Editing a nanobody against a Nocardia stercoris serine/threonine protein kinase

Target sequence, possibly a single domain of the kinase: MAAAGPAEASTAWGAASVCGSGYWPLDQHSLGISTVYLAYNGSTDCVVNWLDTAHEGQRTFLGADVETAALRQDDYDFYYHYAGPVRLNAPGQCIYWGGMVGTDANHLSGNWQSGASHCN

Starting nanobody, numbered sequentially like the target rather than by an antibody scheme: QVQLVESGGGLVQAGDSLRLSCAASGLTGSIEAMGWFRQAPGREREFVASISSSGTKFYGTDSVKGRFAISRDNAKNTMYLQMNSLKPEDTAVYYCAALIRDSGGKYRTYWGQGTQVTVSS

Co-folded model of the target and the binder:
């Protein structure tokens, strides 16, 4: 729980730290009981899907994904805190980023993917 | 040469407001994100607030989020931090930082020199 710090700490900064050194949070999208975070270090996009405070610590199906027209990275499994980090280096391309949350893969309470975004 | 220059720091009383500014100059490319970090003596530097090029804002602690507001003037390449209801624990050196595309087309993080904010009780 080192980086987790106080419960009031920004989860977007926590997600960026999970992604690695030099990552900045760029965007987020709530799935209700979790939030999908997009972060960027200047070359690589990174996605983390983090449970809210009320559900963190409870075994939950979580997914995080990032893709282009040609490439995709994703992470779907049962987790207690967050899914990801998933990373993709996509210079000059738009990405689509997203996640899912539920009791299992067939019973999702949240599922979302962005439109074309972060087109560097 | 890309430069980030902070201004607006100073000595104030608890409960006062301050507005910090960070002006970027010498840009060779776009600014992907800008933010404020602070460091008090004997403590690690901590994230205060940031704003992405899309306008999405992020805050460090709930205490900061309720009292501080980040904004950005893209026309002037200037970021602001409005700090209200200041407390002695907000005393720190405040650093501007930004993720900026360099002349080689790669992004890097640039840092300002910092501005002192001192809040007396």
């Amino acid at each position: 729980m080192a980086a987790a710090g106080p419960a009031e700490a920004s989860t977007a900064w926590g997600a960026a730290s999970v992604c690695g050194s030099g990552y900045w949070p760029l965007d987020q999208h709530s799935l209700g009981i979790s939030t999908v975070y997009l972060a960027y270090n200047g070359s690589t996009d990174c996605v983390v899907n983090w449970l809210d405070t009320a559900h963190e610590g409870q075994r939950t199906f979580l997914g995080a994904d990032v893709e282009t027209a040609a490439l995709r990275q994703d992470d779907y499994d049962f987790y207690y805190h967050y899914a990801g980090p998933v990373r993709l280096n996509a210079p000059g391309q738009c990405i689509y980023w997203g996640g899912m949350v539920g009791t299992d893969a067939n019973h999702l309470s949240g599922n979302w993917q962005s439109g074309a975004s972060h087109c560097n | 040469q890309v430069q980030l220059v902070e201004s607006g720091g100073g000595l104030v009383q608890a409960g006062d407001s301050l507005r910090l500014s960070c002006a970027a100059s010498g840009l060779t490319g776009s600014i992907e994100a800008m933010g404020w970090f602070r460091q008090a003596p004997g403590r690690e530097r901590e994230f205060v607030a940031s704003i992405s090029s899309s306008g999405t804002k992020f805050y460090g602690t709930d205490s900061v989020k309720g009292r501080f507001a980040i904004s950005r003037d893209n026309a002037k390449n200037t970021m602001y931090l409005q700090m209200n209801s200041l407390k002695p624990e907000d005393t720190a050196v405040y650093y501007c930082a930004a993720l900026i595309r360099d002349s080689g087309g790669k992004y890097r993080t640039y840092w300002g020199q910092g501005t002192q904010v001192t809040v007396s009780s």

All structures and outcomes here came from computation, and no affinity was measured.

1. The first mutant changed F to V at position 58, in the nanobody's CDR2, and was predicted to weaken affinity greatly relative to the starting design, which served as the current lead. F58 had rested against the target's A12 and the stretch formed by P25, L26, D27 and Q28. With valine, the model could not place the nanobody reliably. A short, branched side chain probably could not cover the surface that the aromatic ring had spanned. The edit was dropped.

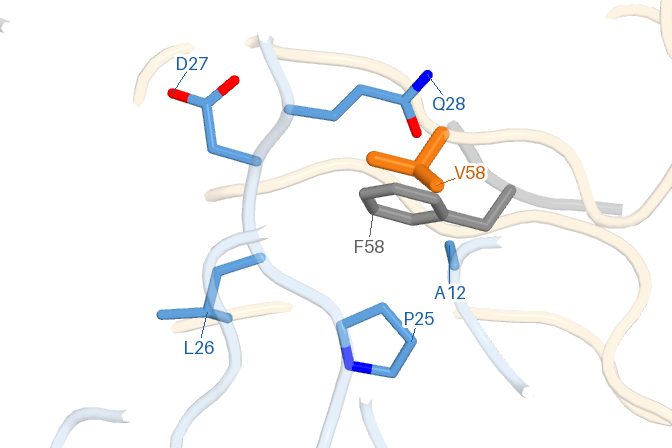
F to V at position 58 beside target A12 and P25 to Q28, with the old side chain in gray, the new one in orange and target residues in blue. Each close-up shows one of several predicted models, with close polar atoms joined by dashes; some don't hold up in repeat predictions, and the text doesn't count them.

2. In terms of predicted binding, T to A at position 56 in CDR2 was neither a gain nor a loss, and the current lead stayed. T56 had formed a hydrogen bond with target D27, whereas alanine, lacking a hydroxyl, only grazed target L26. Elsewhere, nanobody E32 stopped packing against target H118, and the backbone hydrogen bond between nanobody G60 and target S10 disappeared. The level result suggested that none of these contacts was essential.

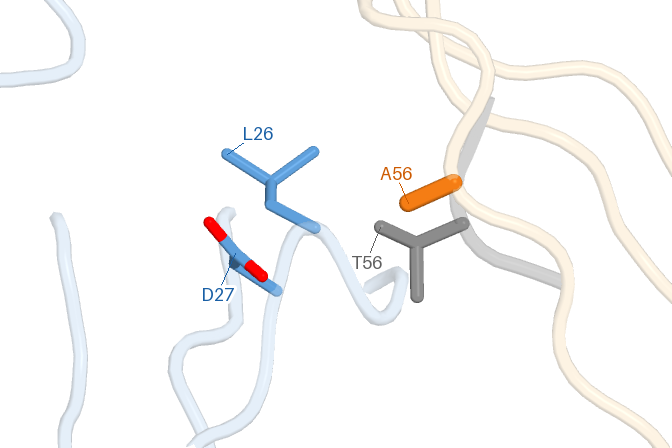
T to A at position 56, with target L26 and D27.

3. Applied to the current lead, M to W at position 34 in CDR1 was computed to be roughly neutral for binding, and it was not kept. Both residues made only marginal contact with target W24. Nanobody E32 lost its packing against target H118, as did nanobody T109 against target W24. Position 34 usually points into a nanobody's own core, which may explain why the larger side chain added nothing to the interface.

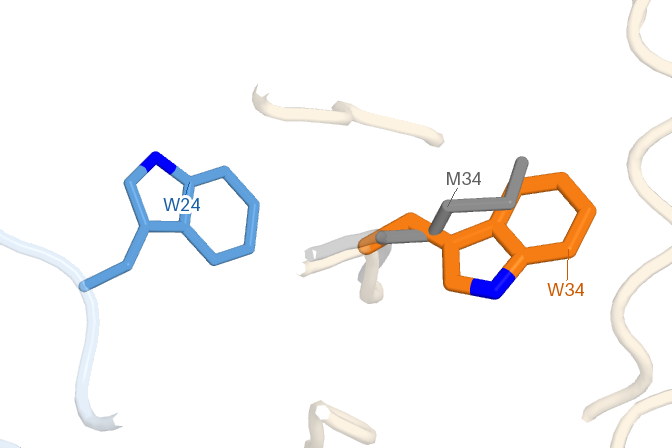
M to W at position 34, with target W24.

4. Changing A to D at position 33 in CDR1 lowered predicted affinity sharply, so the mutant was set aside. The methyl group of A33 had sat against target W24, while the aspartate version gave no dependable complex. A carboxylate pays a high price for leaving water, and the likely problem was pressing one against a largely nonpolar indole ring.

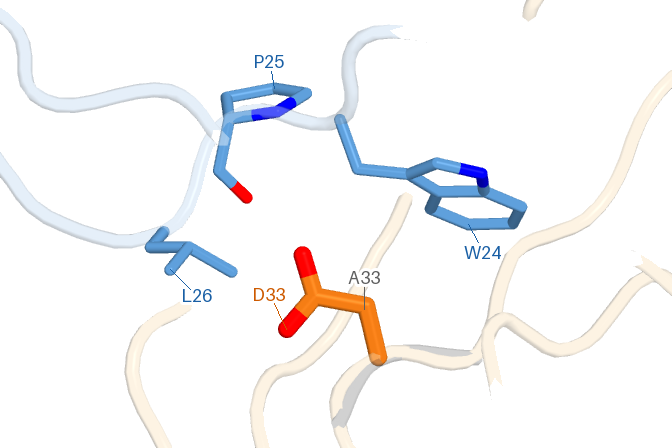
A to D at position 33, overlaid on the earlier design's pose, with target W24, P25 and L26.

5. Predicted affinity after G to Y at position 35 in CDR1 stood far below that of the current lead, which was retained. G35 had made only slight contact with target W24, and the tyrosine mutant had no convincing bound arrangement. Glycine may have mattered for the room it left: nanobody A33, F37, S50 and A97 all lay against the same tryptophan, and a new ring among them could have crowded it out.

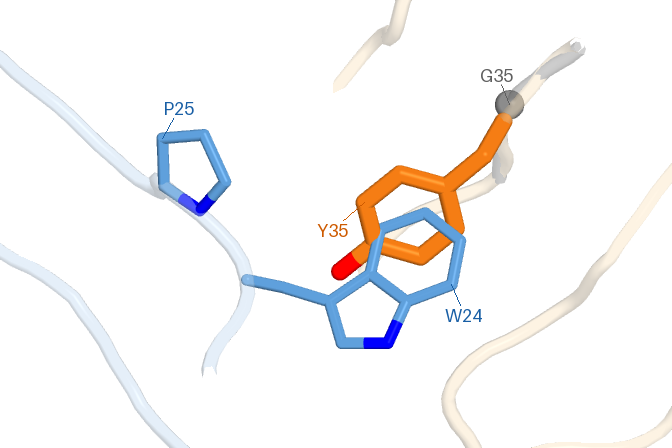
G to Y at position 35, overlaid on the earlier design's pose, with target W24 and P25.

6. The edit S to V at position 52 in CDR2 left predicted affinity much as it was and was not adopted. S52 had both packed against target L26 and hydrogen-bonded to its backbone. Valine kept only the packing, and the nanobody's E32 packing against target H118 and G60 bond to target S10 were also lost. A compact nonpolar contact with the leucine may have made up for the missing hydroxyl.

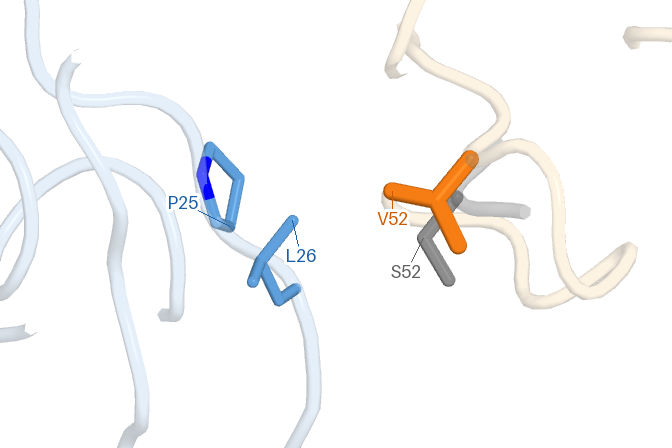
S to V at position 52, with target P25 and L26.

7. For modelled binding, L to H at position 99 in CDR3 was a large step backward, and leucine stayed. L99 had nestled against target W24, Y40, N41 and G42, bridging the aromatic side chains and the adjoining loop. With histidine, the model found no trustworthy way to dock the nanobody. The flat, polar imidazole was probably a poor match for a space filled by a nonpolar side chain.

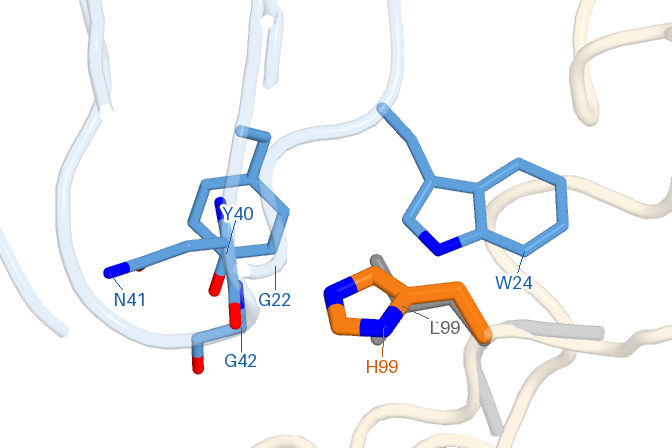
L to H at position 99, overlaid on the earlier design's pose, with target G22, W24, Y40, N41 and G42.

8. Introduced into the current lead, Y to K at position 59 in CDR2 was predicted to disfavor binding and was discarded. The backbone of Y59 had hydrogen-bonded to target S10, but K59 held no consistent contact with the target. The neighboring bond from nanobody G60 to S10 went too, along with the packing of nanobody E32 on target H118. Lysine offers the same backbone groups, so the effect was probably indirect, perhaps through loss of a ring that steadied this part of the nanobody.

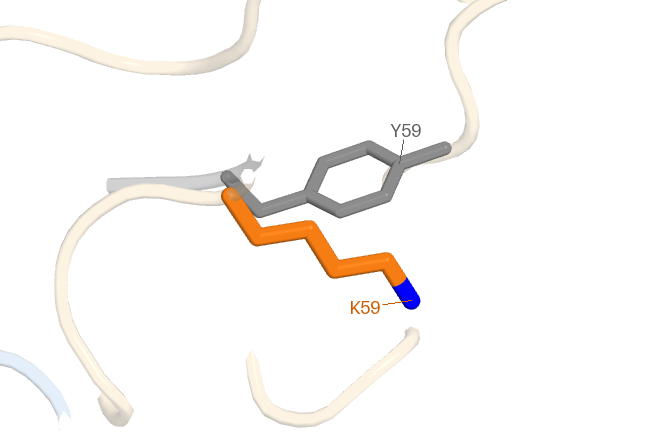
Y to K at position 59, with no target residue near enough to be drawn.

9. Here is what S to A at position 54 in CDR2 did: it lowered computed affinity steeply, and the current lead remained. S54 had only brushed target L26, and alanine made no lasting contact. The nanobody again lost its E32 packing against target H118 and its G60 bond to target S10. Those same losses had accompanied neutral mutants, so the contacts did not explain a drop this large.

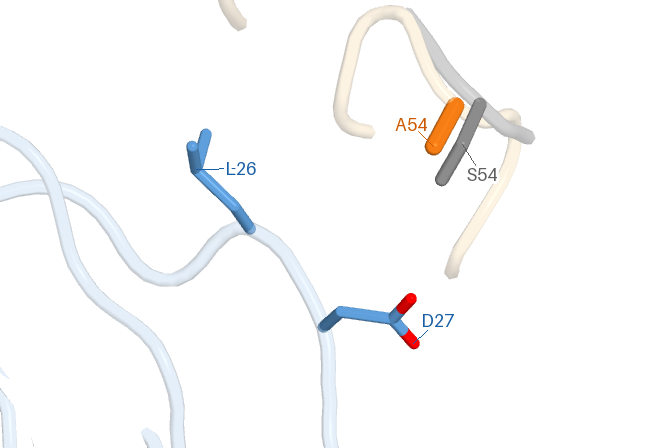
S to A at position 54, with target L26 and D27.

10. Expected affinity after S to I at position 52 fell far below that of the current lead, and serine was kept. In place of the serine's packing and hydrogen bond with target L26, the model offered no reliable complex. Valine had also lacked the hydroxyl and had been tolerated, so size was the likelier cause. One more carbon may have exceeded the space beside L26.

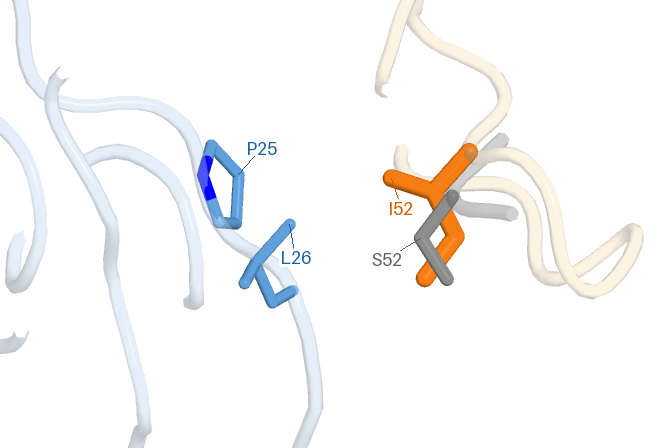
S to I at position 52, with target P25 and L26.

11. The edit Y to R at position 107 in CDR3 was predicted to weaken affinity severely and was not carried forward. Y107 had leaned on target Y40 and G42, whereas the arginine mutant could not be positioned with confidence. A long, positively charged side chain may have been hard to accommodate against these uncharged residues. This result alone did not show that the tyrosine was needed.

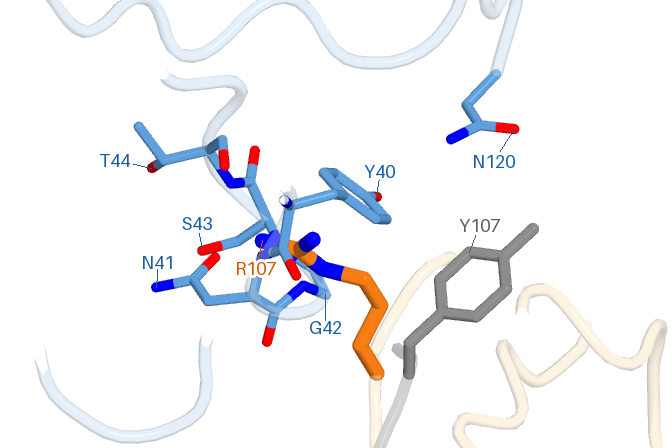
Y to R at position 107, overlaid on the earlier design's pose, with target Y40 to T44 and N120.

12. In terms of predicted binding, L to T at position 99 was a major setback, so the current lead stood. Leucine's contacts with target W24, Y40, N41 and G42 gave way to an uncertain binding arrangement. Threonine is shorter than leucine and carries a hydroxyl. Together with the histidine result, this suggested that the site called for nonpolar bulk with the reach of leucine.

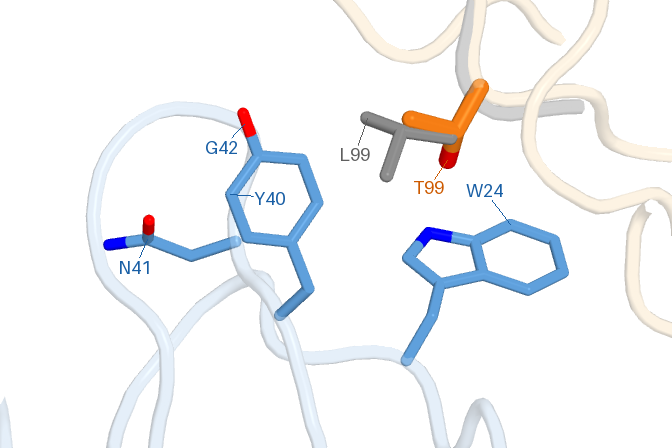
L to T at position 99, overlaid on the earlier design's pose, with target W24, Y40, N41 and G42.

13. Applied to the current lead, F to Y at position 58 strongly disfavored modelled binding and was rejected. F58 had lain across target A12 and P25 to Q28, but adding a single hydroxyl left no credible complex. The ring's tip may have had neither room nor a partner for a polar group. Since valine had also fared badly, the position appeared to need a close match to phenylalanine's shape.

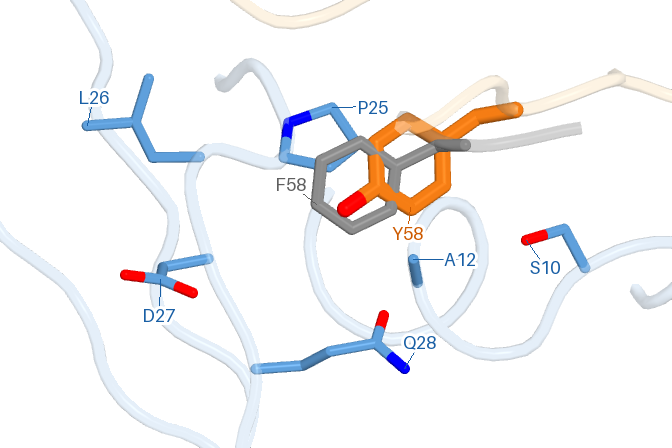
F to Y at position 58, with target S10, A12 and P25 to Q28.

14. Changing Y to G at position 107 raised predicted affinity, and this mutant became the current lead. The tyrosine's packing against target Y40 and G42 was replaced by a hydrogen bond between the backbones of G107 and target G42. Nanobody R101 also gained a hydrogen bond to target Y40, while the bond from nanobody G60 to target S10 was lost. Glycine's small size and flexibility probably let CDR3 settle closer to the target, which the bulk of tyrosine or arginine would have hindered.

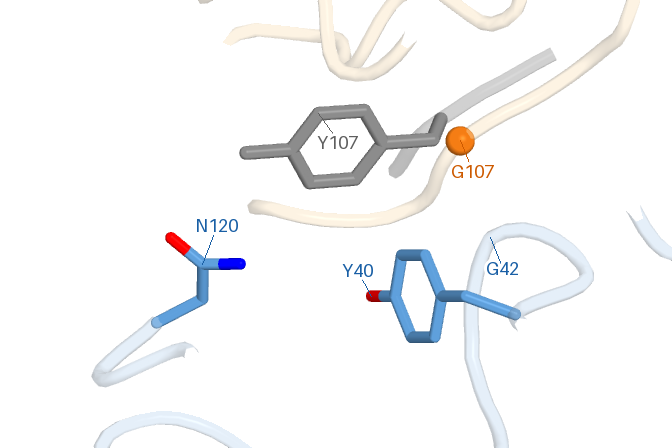
Y to G at position 107, with target Y40, G42 and N120.

15. Computed affinity after S to F at position 54 stood above that of the current lead, and the mutant, now carrying both F54 and G107, took its place. Where serine had merely skimmed target L26, phenylalanine packed against L26, D27, L38, S117 and H118. Nanobody T56 also gained packing against target D27. The ring appeared to fill an unused, partly hydrophobic patch. Alanine would have been too short to reach it, though that did not explain why it had fared so much worse than serine.

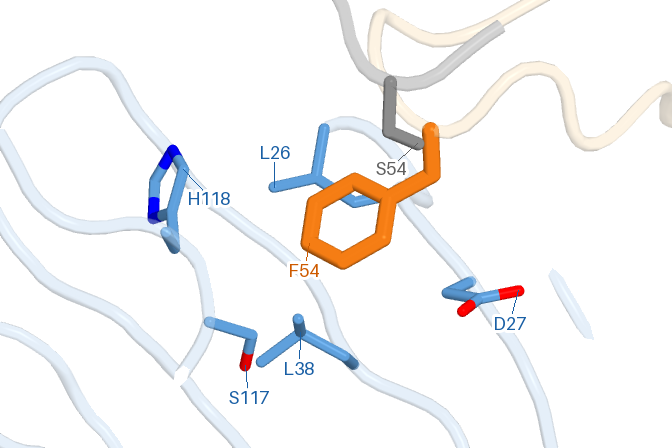
S to F at position 54, with target L26, D27, L38, S117 and H118.

16. The edit Y to F at position 59 left predicted affinity about level with the current lead and was not kept. In this background Y59 no longer had a persistent target contact, and F59 had none either. The hydroxyl thus seemed dispensable. The earlier drop with lysine was consistent with a supporting role for the ring, although that mutant had been made in a different background.

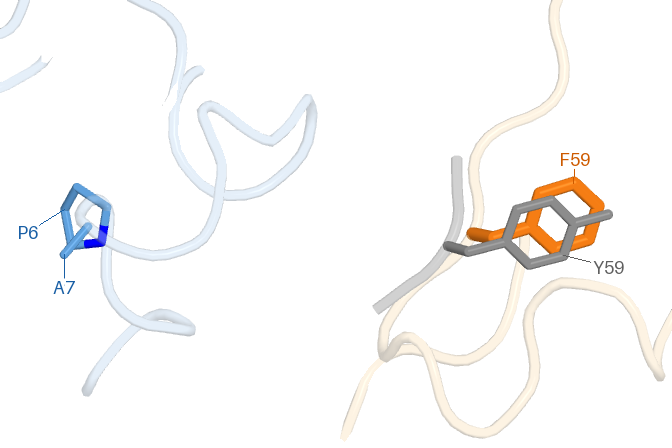
Y to F at position 59, with target P6 and A7.

The best design overall combined Y to G at position 107 with S to F at position 54. It had a confidently modelled interface and was predicted to bind far better than the starting nanobody.

Final sequence: QVQLVESGGGLVQAGDSLRLSCAASGLTGSIEAMGWFRQAPGREREFVASISSFGTKFYGTDSVKGRFAISRDNAKNTMYLQMNSLKPEDTAVYYCAALIRDSGGKGRTYWGQGTQVTVSS

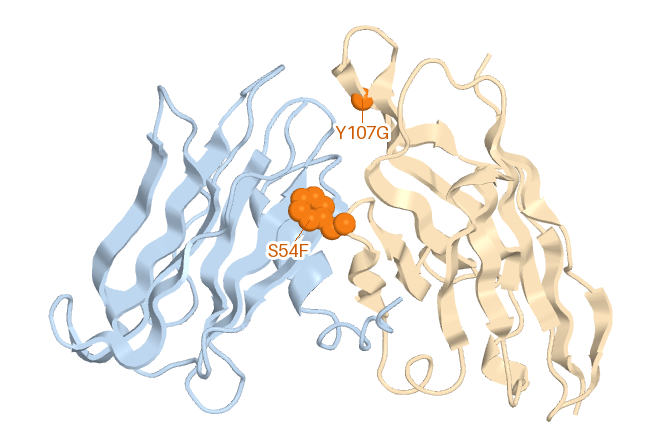
The final complex, with the target in pale blue, the nanobody in pale orange and the side chains that differed from the start as orange spheres.

The predictions favored a binder that enclosed target W24 without crowding it. Nanobody A33, F37, S50, A97, L99 and T109 surrounded that ring, with T109 adding a hydrogen bond, while F37 and F47 covered target W13. Small residues suited nanobody positions 33 and 35, and leucine suited position 99, where it also reached target Y40 to G42. Charge at 33, bulk at 35 and polar replacements at 99 were all strongly disfavored.

Around target L26, the predictions favored phenylalanine at nanobody position 58, also covering target A12, P25 and D27, and another at 54, extending toward target L38, S117 and H118. Between them, position 52 needed to stay small, as serine or valine. Valine or tyrosine at 58, isoleucine at 52 and alanine at 54 were changes to avoid, and position 59 did better with an aromatic ring than with lysine. At target Y40 and G42, the predictions favored glycine over tyrosine or arginine at nanobody position 107, with its backbone bonded to G42 and nanobody R101 bonded to Y40.